Side-chain edits in a minibinder designed against a ComEA family protein

The target was a ComEA family DNA-binding protein from Cellvibrionales.

Target sequence: MGLMVMCFGALPMTSFAETPVNINLATAESLAEALEGVGLAKATRIIEYREAYGPFEQIEELASVQGIGQATIDKNRDVIRLQ

Starting binder sequence: SEEVEQARRLLLRQLRVIRPFLEPEPTAEEVEGFVEPLRNILSIVERYVPGNPRMERVKELYVELIRAIGDNPENVDYEEAERLREEIRRLLEQ

All structures and effects described here were computed predictions, and none was confirmed by experiment.

The first variant combined p.Leu10Gln in binder helix 1 with p.Glu36Thr in helix 2, and its predicted binding was much weaker. Leu10 had rested against target Glu60 and Glu61, while Glu36 had only grazed target Gln66 and Gly67. The variant could not be placed reliably on the target. Losing the nonpolar leucine surface may have mattered, although the edits were not separated. The starting sequence remained the working design.

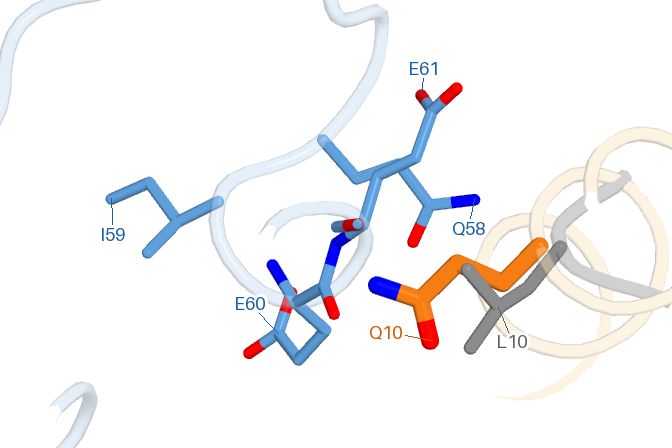
p.Leu10Gln near target Gln58, Ile59, Glu60 and Glu61, with the variant overlaid on the earlier pose (old side chain gray, new orange, target residues blue). These views use one predicted model apiece and draw its polar contacts as dashes; the description keeps to bonds found in a majority of the models.

The helix 2 edit p.Ile44Leu was predicted to impair binding and was not kept. Ile44 had lain against target Glu60 and Gln70, whereas leucine left the binding arrangement uncertain. Because these side chains differ in branching but not size, the site appeared sensitive to shape.

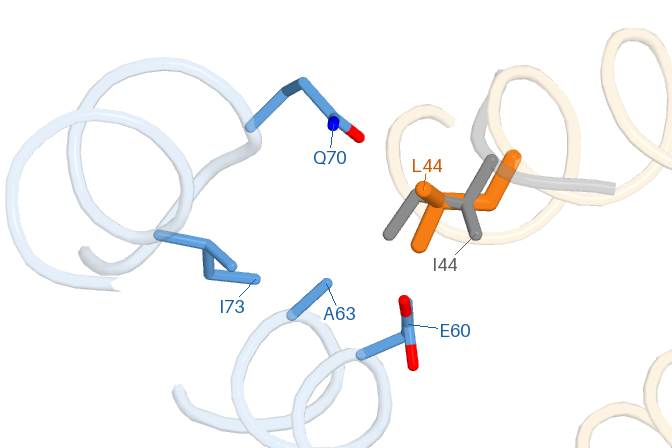
p.Ile44Leu with target Glu60, Ala63, Gln70 and Ile73.

With p.Pro37Gly and p.Tyr48Arg, both in helix 2, predicted affinity was higher. Pro37 had pressed on target Ser64, while glycine only skimmed Ala63 and Ser64. Arg48 replaced the tyrosine's hydrogen bond and packing at target Glu60 with a salt bridge, despite lying near the positive target Arg77. Binder Asn40 also gained a hydrogen bond to the target's Ala63 backbone. Either a closer approach of the helix or the charge pairing could have helped. This variant became the working design.

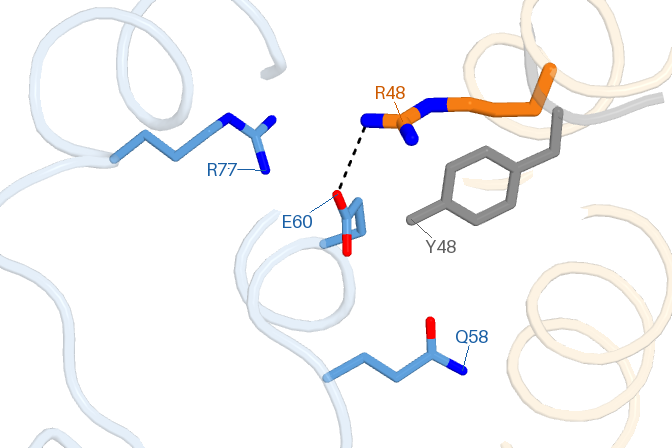
p.Tyr48Arg with target Gln58, Glu60 and Arg77.

Predicted binding was weaker for p.Arg16Phe with p.Phe21Leu in helix 1. Position 16 exchanged a salt bridge to target Glu57 for packing against Tyr53, and position 21 lost its light touch on that tyrosine. Binder Val17 gained a backbone hydrogen bond to Tyr53, but the new contacts apparently did not repay the losses. Neither edit was retained.

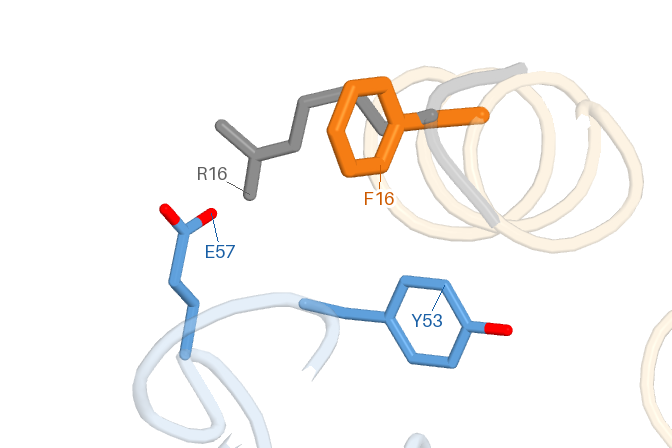
p.Arg16Phe with target Tyr53 and Glu57.

The single edit p.Gly37Tyr in helix 2 was predicted to impair binding severely and was dropped. Glycine had sat just within reach of target Ala63 and Ser64, and no dependable complex emerged with tyrosine. The aromatic ring was probably too large for this narrow gap.

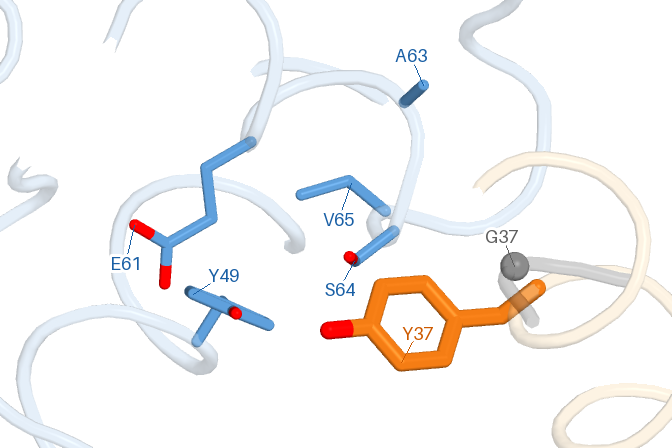
p.Gly37Tyr overlaid on the earlier pose, with target Tyr49, Glu61, Ala63, Ser64 and Val65.

Together, p.Glu32Arg and p.Leu38Met in helix 2 were predicted to improve binding, and both entered the working design. Neither position made a lasting contact with the target before or after, so the contacts did not explain the gain. An indirect effect through charge or the binder's own packing was possible.

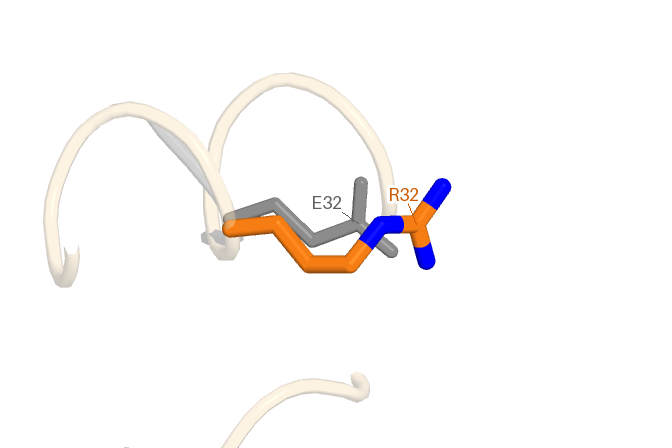
p.Glu32Arg, with no target residue close enough to be drawn.

The helix 1 edit p.Pro24Lys gave stronger predicted binding and was carried forward. Proline had made no consistent target contact, whereas lysine brushed target Ala52 and Tyr53. Such a faint contact was an incomplete explanation, and relaxing the backbone constraint imposed by proline may also have contributed.

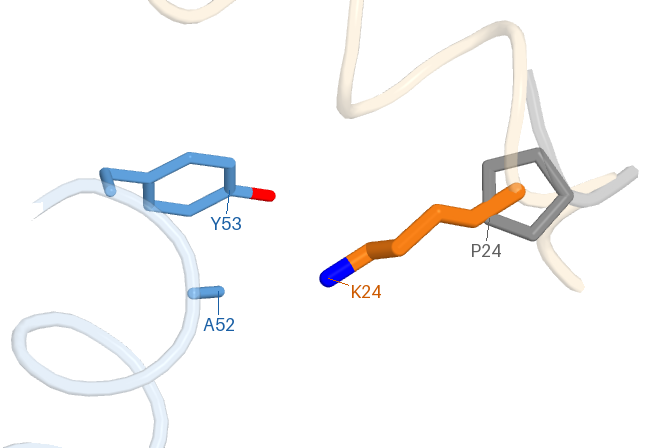
p.Pro24Lys with target Ala52 and Tyr53.

After p.Glu56Asp in helix 3, predicted affinity was essentially unchanged. The edit shortened an acidic side chain that did not engage the target in either form. Elsewhere, binder Arg47 stopped packing against target Gln70, with little apparent cost. The working design stayed as it was.

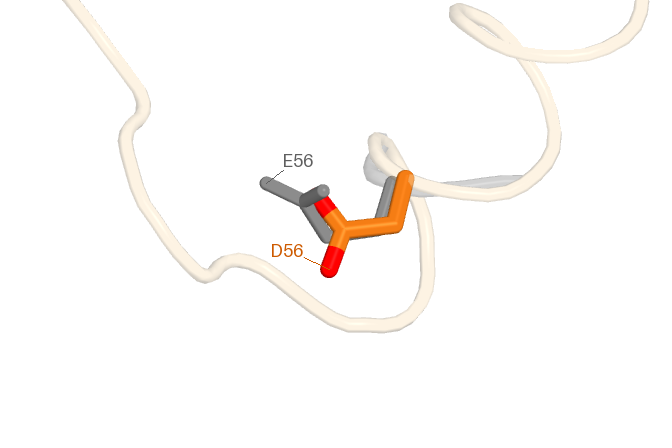
p.Glu56Asp, with no target residue near enough to be shown.

The helix 2 pair p.Glu36Asp and p.Gly37Ala made predicted binding much weaker and was discarded. In the working design, Glu36 formed a hydrogen bond to the backbone of target Gly67, which the shorter aspartate did not maintain. Ala37 pressed on target Ser64, and binder Asn40 lost its hydrogen bond to the target's Ile68 backbone. Shorter reach, an added methyl group or both may have disturbed the fit along this target loop.

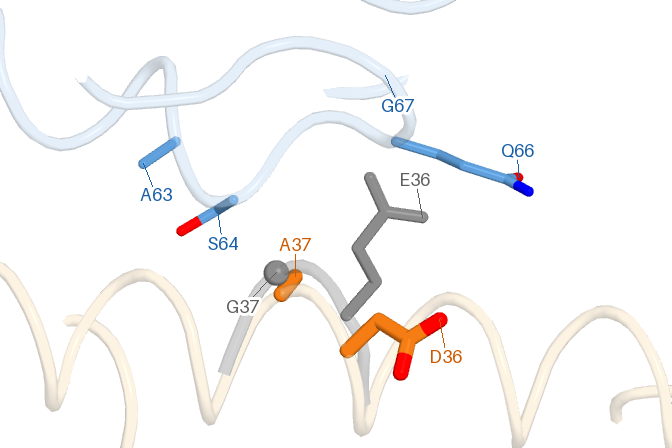
p.Gly37Ala and p.Glu36Asp with target Ala63, Ser64, Gln66 and Gly67.

Predicted affinity was far lower with p.Val17Trp in helix 1, and valine was retained. Tryptophan lay against target Tyr53, as valine had. However, binder Gln14 lost its hydrogen bond to target Ser64, and binder Pro20 lost its packing on Tyr53. The bulky ring seemed to preserve its own contact by displacing its neighbours.

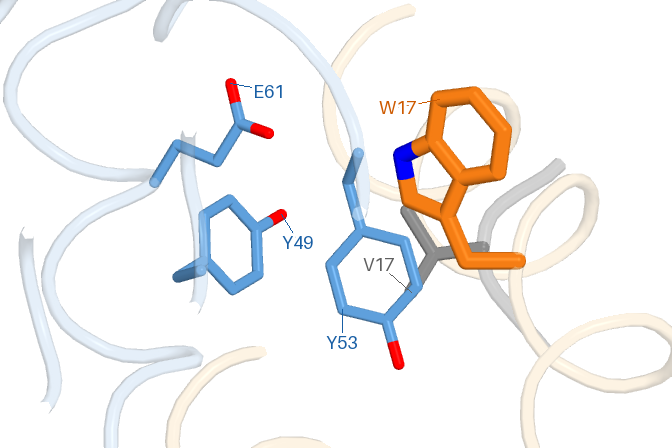
p.Val17Trp with target Tyr49, Tyr53 and Glu61.

The helix 2 edit p.Arg47Ala left predicted binding about the same and was not adopted. Arginine had hydrogen bonded to target Gln70 and lain alongside it, whereas alanine scarcely reached it. Binder Phe21 meanwhile settled against target Tyr53. The arginine's contacts therefore seemed dispensable, or readily offset.

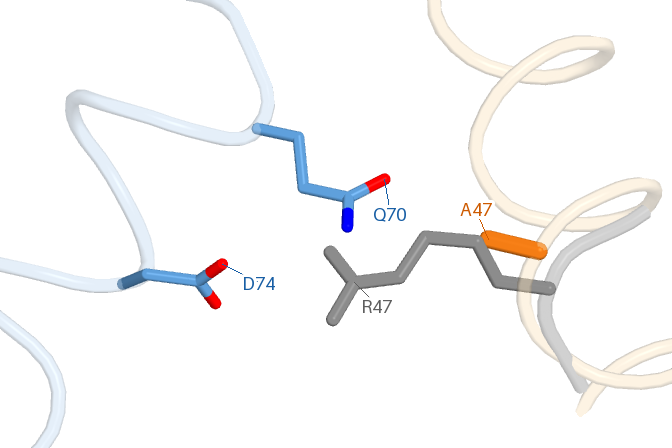
p.Arg47Ala with target Gln70 and Asp74.

Combining p.Arg13His in helix 1 with p.Arg47Glu in helix 2 had little effect on predicted affinity. Arg13 had formed hydrogen bonds to the backbone of target Tyr53, Gly54 and Pro55, along with packing and salt bridges at Glu57 and Glu61. Histidine instead hydrogen bonded to target Tyr49 and rested against Tyr49 and Glu61, while Glu47 kept a hydrogen bond to target Gln70. Binder Gln6 lost its backbone hydrogen bond to target Gln58, and binder Arg16 its salt bridge to Glu57. The new Tyr49 contact may have compensated for these losses. The working design was unchanged.

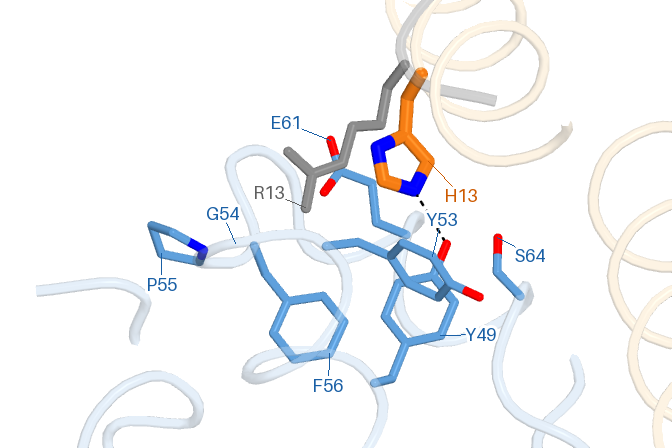
p.Arg13His with target Tyr49, Tyr53, Gly54, Pro55, Phe56, Glu61 and Ser64.

For p.Lys24Gln in helix 1 with p.Arg48Leu in helix 2, predicted binding was comparable to that of the working design. Gln24 still grazed target Tyr53, though no longer Ala52. Leu48 gave up the salt bridge and packing at target Glu60, while binder Leu10 gained contact with target Gln58. Neither positive charge appeared essential, which cautioned against crediting the earlier gain to Arg48 alone. The pair was not carried forward.

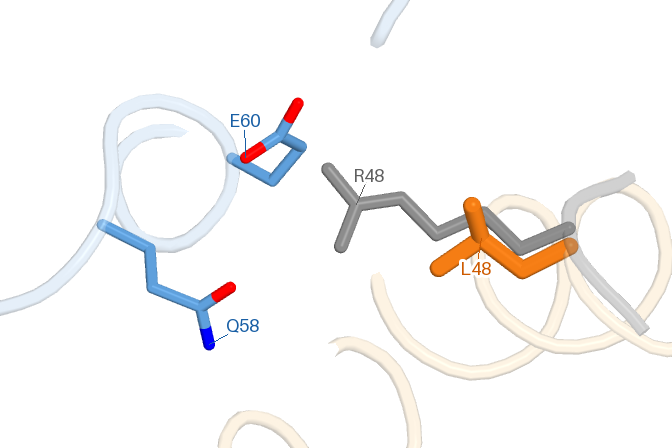
p.Arg48Leu with target Gln58 and Glu60.

The combination of p.Leu10Phe in helix 1 and p.Glu36Tyr in helix 2 was predicted to impair binding greatly and was set aside. Aromatic rings replaced both the leucine lying against target Glu60 and Glu61 and the glutamate bonded to the target's Gly67 backbone. No trustworthy arrangement of the complex was found, so crowding could not be distinguished from loss of the hydrogen bond.

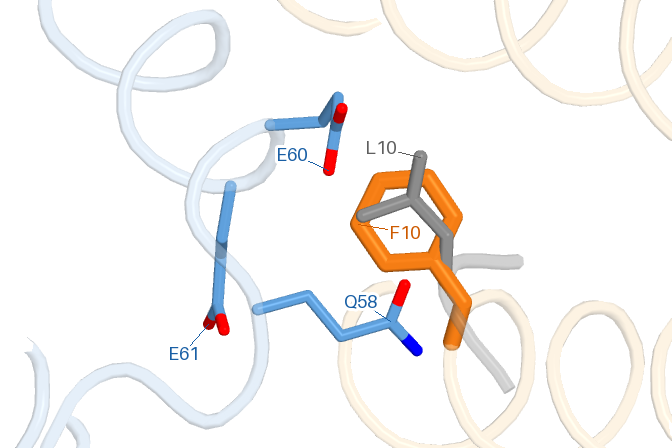
p.Leu10Phe with target Gln58, Glu60 and Glu61.

With p.Arg13Leu in helix 1 and p.Glu36Lys in helix 2, predicted affinity was much lower. Leucine still lay against target Glu57 and Glu61 but could supply neither the arginine's salt bridges nor its hydrogen bonds to the target backbone. Lys36 lost the bond to target Gly67, and binder Arg47 lost its hydrogen bond to target Gln70. Polar anchoring was thus reduced on both helices, a plausible cause of the decline. Both edits were dropped.

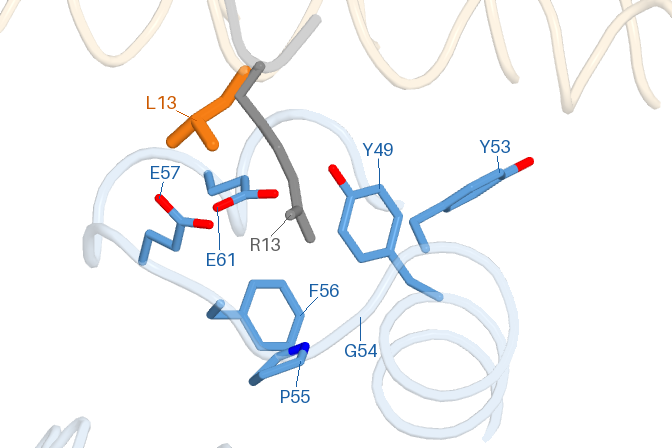
p.Arg13Leu with target Tyr49, Tyr53, Gly54, Pro55, Phe56, Glu57 and Glu61.

Predicted binding held level with p.Arg9Gln in helix 1 and p.Arg47Val in helix 2, and the working design was retained. Position 9 only skirted target Gln58 with either side chain. Valine abandoned the hydrogen bond and packing at target Gln70, again suggesting that little depended on arginine at position 47.

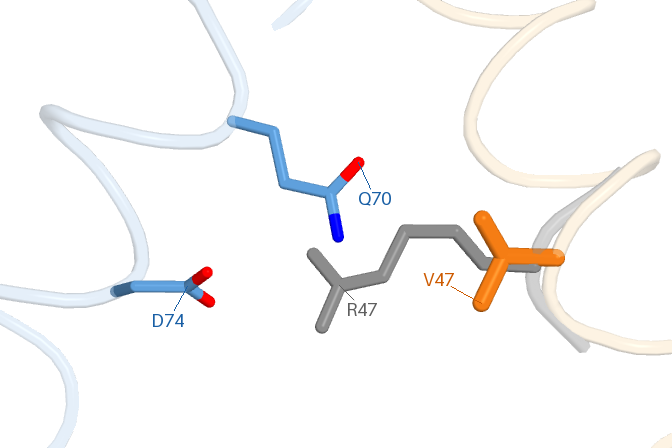
p.Arg47Val with target Gln70 and Asp74.

On its own, p.Arg13Gln in helix 1 gave weaker predicted binding and was not kept. Glutamine hydrogen bonded to target Glu61 and rested against it, but lost the salt bridges and the bonds to the backbone from Tyr53 to Pro55. Unlike histidine, it gained no contact with target Tyr49, which may explain why its losses went uncompensated.

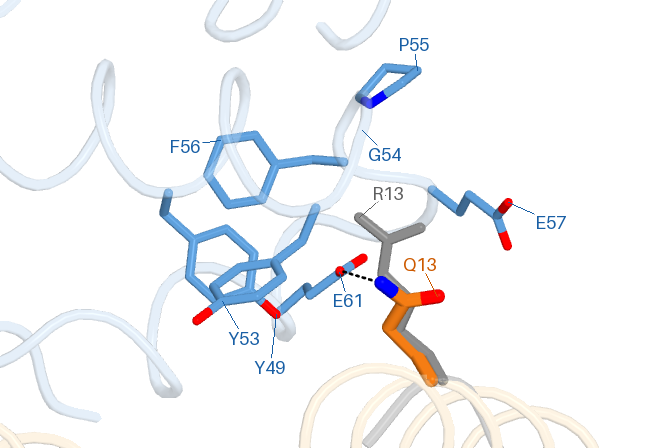
p.Arg13Gln with target Tyr49, Tyr53, Gly54, Pro55, Phe56, Glu57 and Glu61.

A variant carrying p.Pro20Ala in helix 1, p.Arg47Ser in helix 2, p.Glu56Asp in helix 3 and p.Asn72Asp in a loop was predicted to improve binding and became the working design. Ala20 preserved the packing on target Tyr53, and Ser47 kept a hydrogen bond to target Gln70 without lying against it. Positions 56 and 72 remained out of contact. Binder Gln14 gained a hydrogen bond to target Tyr49 and binder Phe21 settled on Tyr53, while binder Arg48 ceased packing on target Glu60. Helix 1 may have seated better against the tyrosines, but no single edit could be credited, and p.Glu56Asp alone had been neutral.

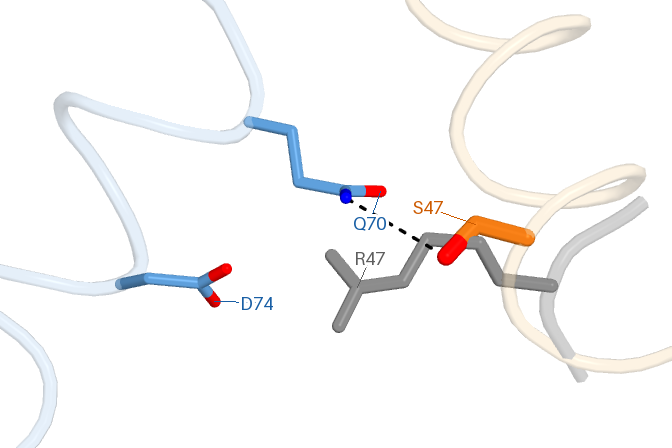
p.Arg47Ser with target Gln70 and Asp74.

This variant was the best overall, with a confidently modelled interface and far stronger predicted binding than the starting design. It carried p.Pro20Ala, p.Pro24Lys, p.Glu32Arg, p.Pro37Gly, p.Leu38Met, p.Arg47Ser, p.Tyr48Arg, p.Glu56Asp and p.Asn72Asp. Its Arg48 now formed a salt bridge with target Asp74 and still lay near Arg77.

Final binder sequence: SEEVEQARRLLLRQLRVIRAFLEKEPTAEEVRGFVEGMRNILSIVESRVPGNPRMDRVKELYVELIRAIGDDPENVDYEEAERLREEIRRLLEQ

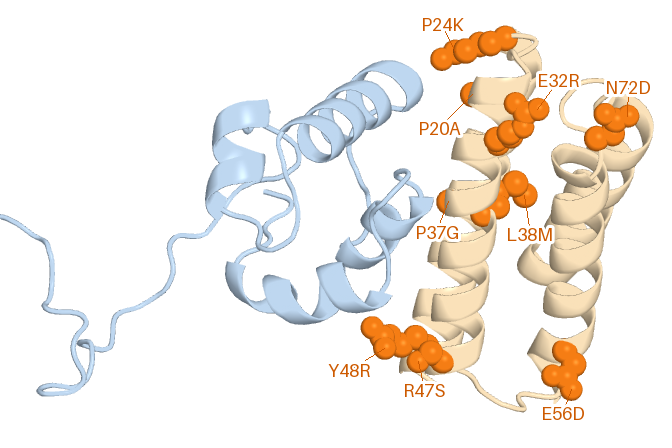
The final complex, with the target pale blue, the binder pale orange and side chains that differ from the start shown as orange spheres.

Overall, the predictions favored a binder whose first helix paired positive charges with the target's acidic residues and laid compact side chains against its tyrosines. Binder Arg13 reached target Glu57, Glu61 and the backbone from Tyr53 to Pro55, with histidine the only replacement tolerated, and then in a paired edit. Binder Arg16 added a salt bridge to Glu57, Leu10 covered Glu60 and Glu61, and Gln14 hydrogen bonded to Tyr49 and Ser64. Target Tyr53 was met by binder Val17, Ala20 and Phe21.

On the second helix, the predictions favored glycine at position 37, isoleucine at 44 and hydrogen bonds from Glu36 and Asn40 to the target backbone, with Ile41 against target Ala63. Positions 47 and 48 were more permissive. Predicted binding argued against large aromatic rings at 17 and 37, leucine at 44 and glutamine at 13. It also argued for leaving Leu10 and Glu36 intact, since every variant altering either fared much worse, although neither was edited alone.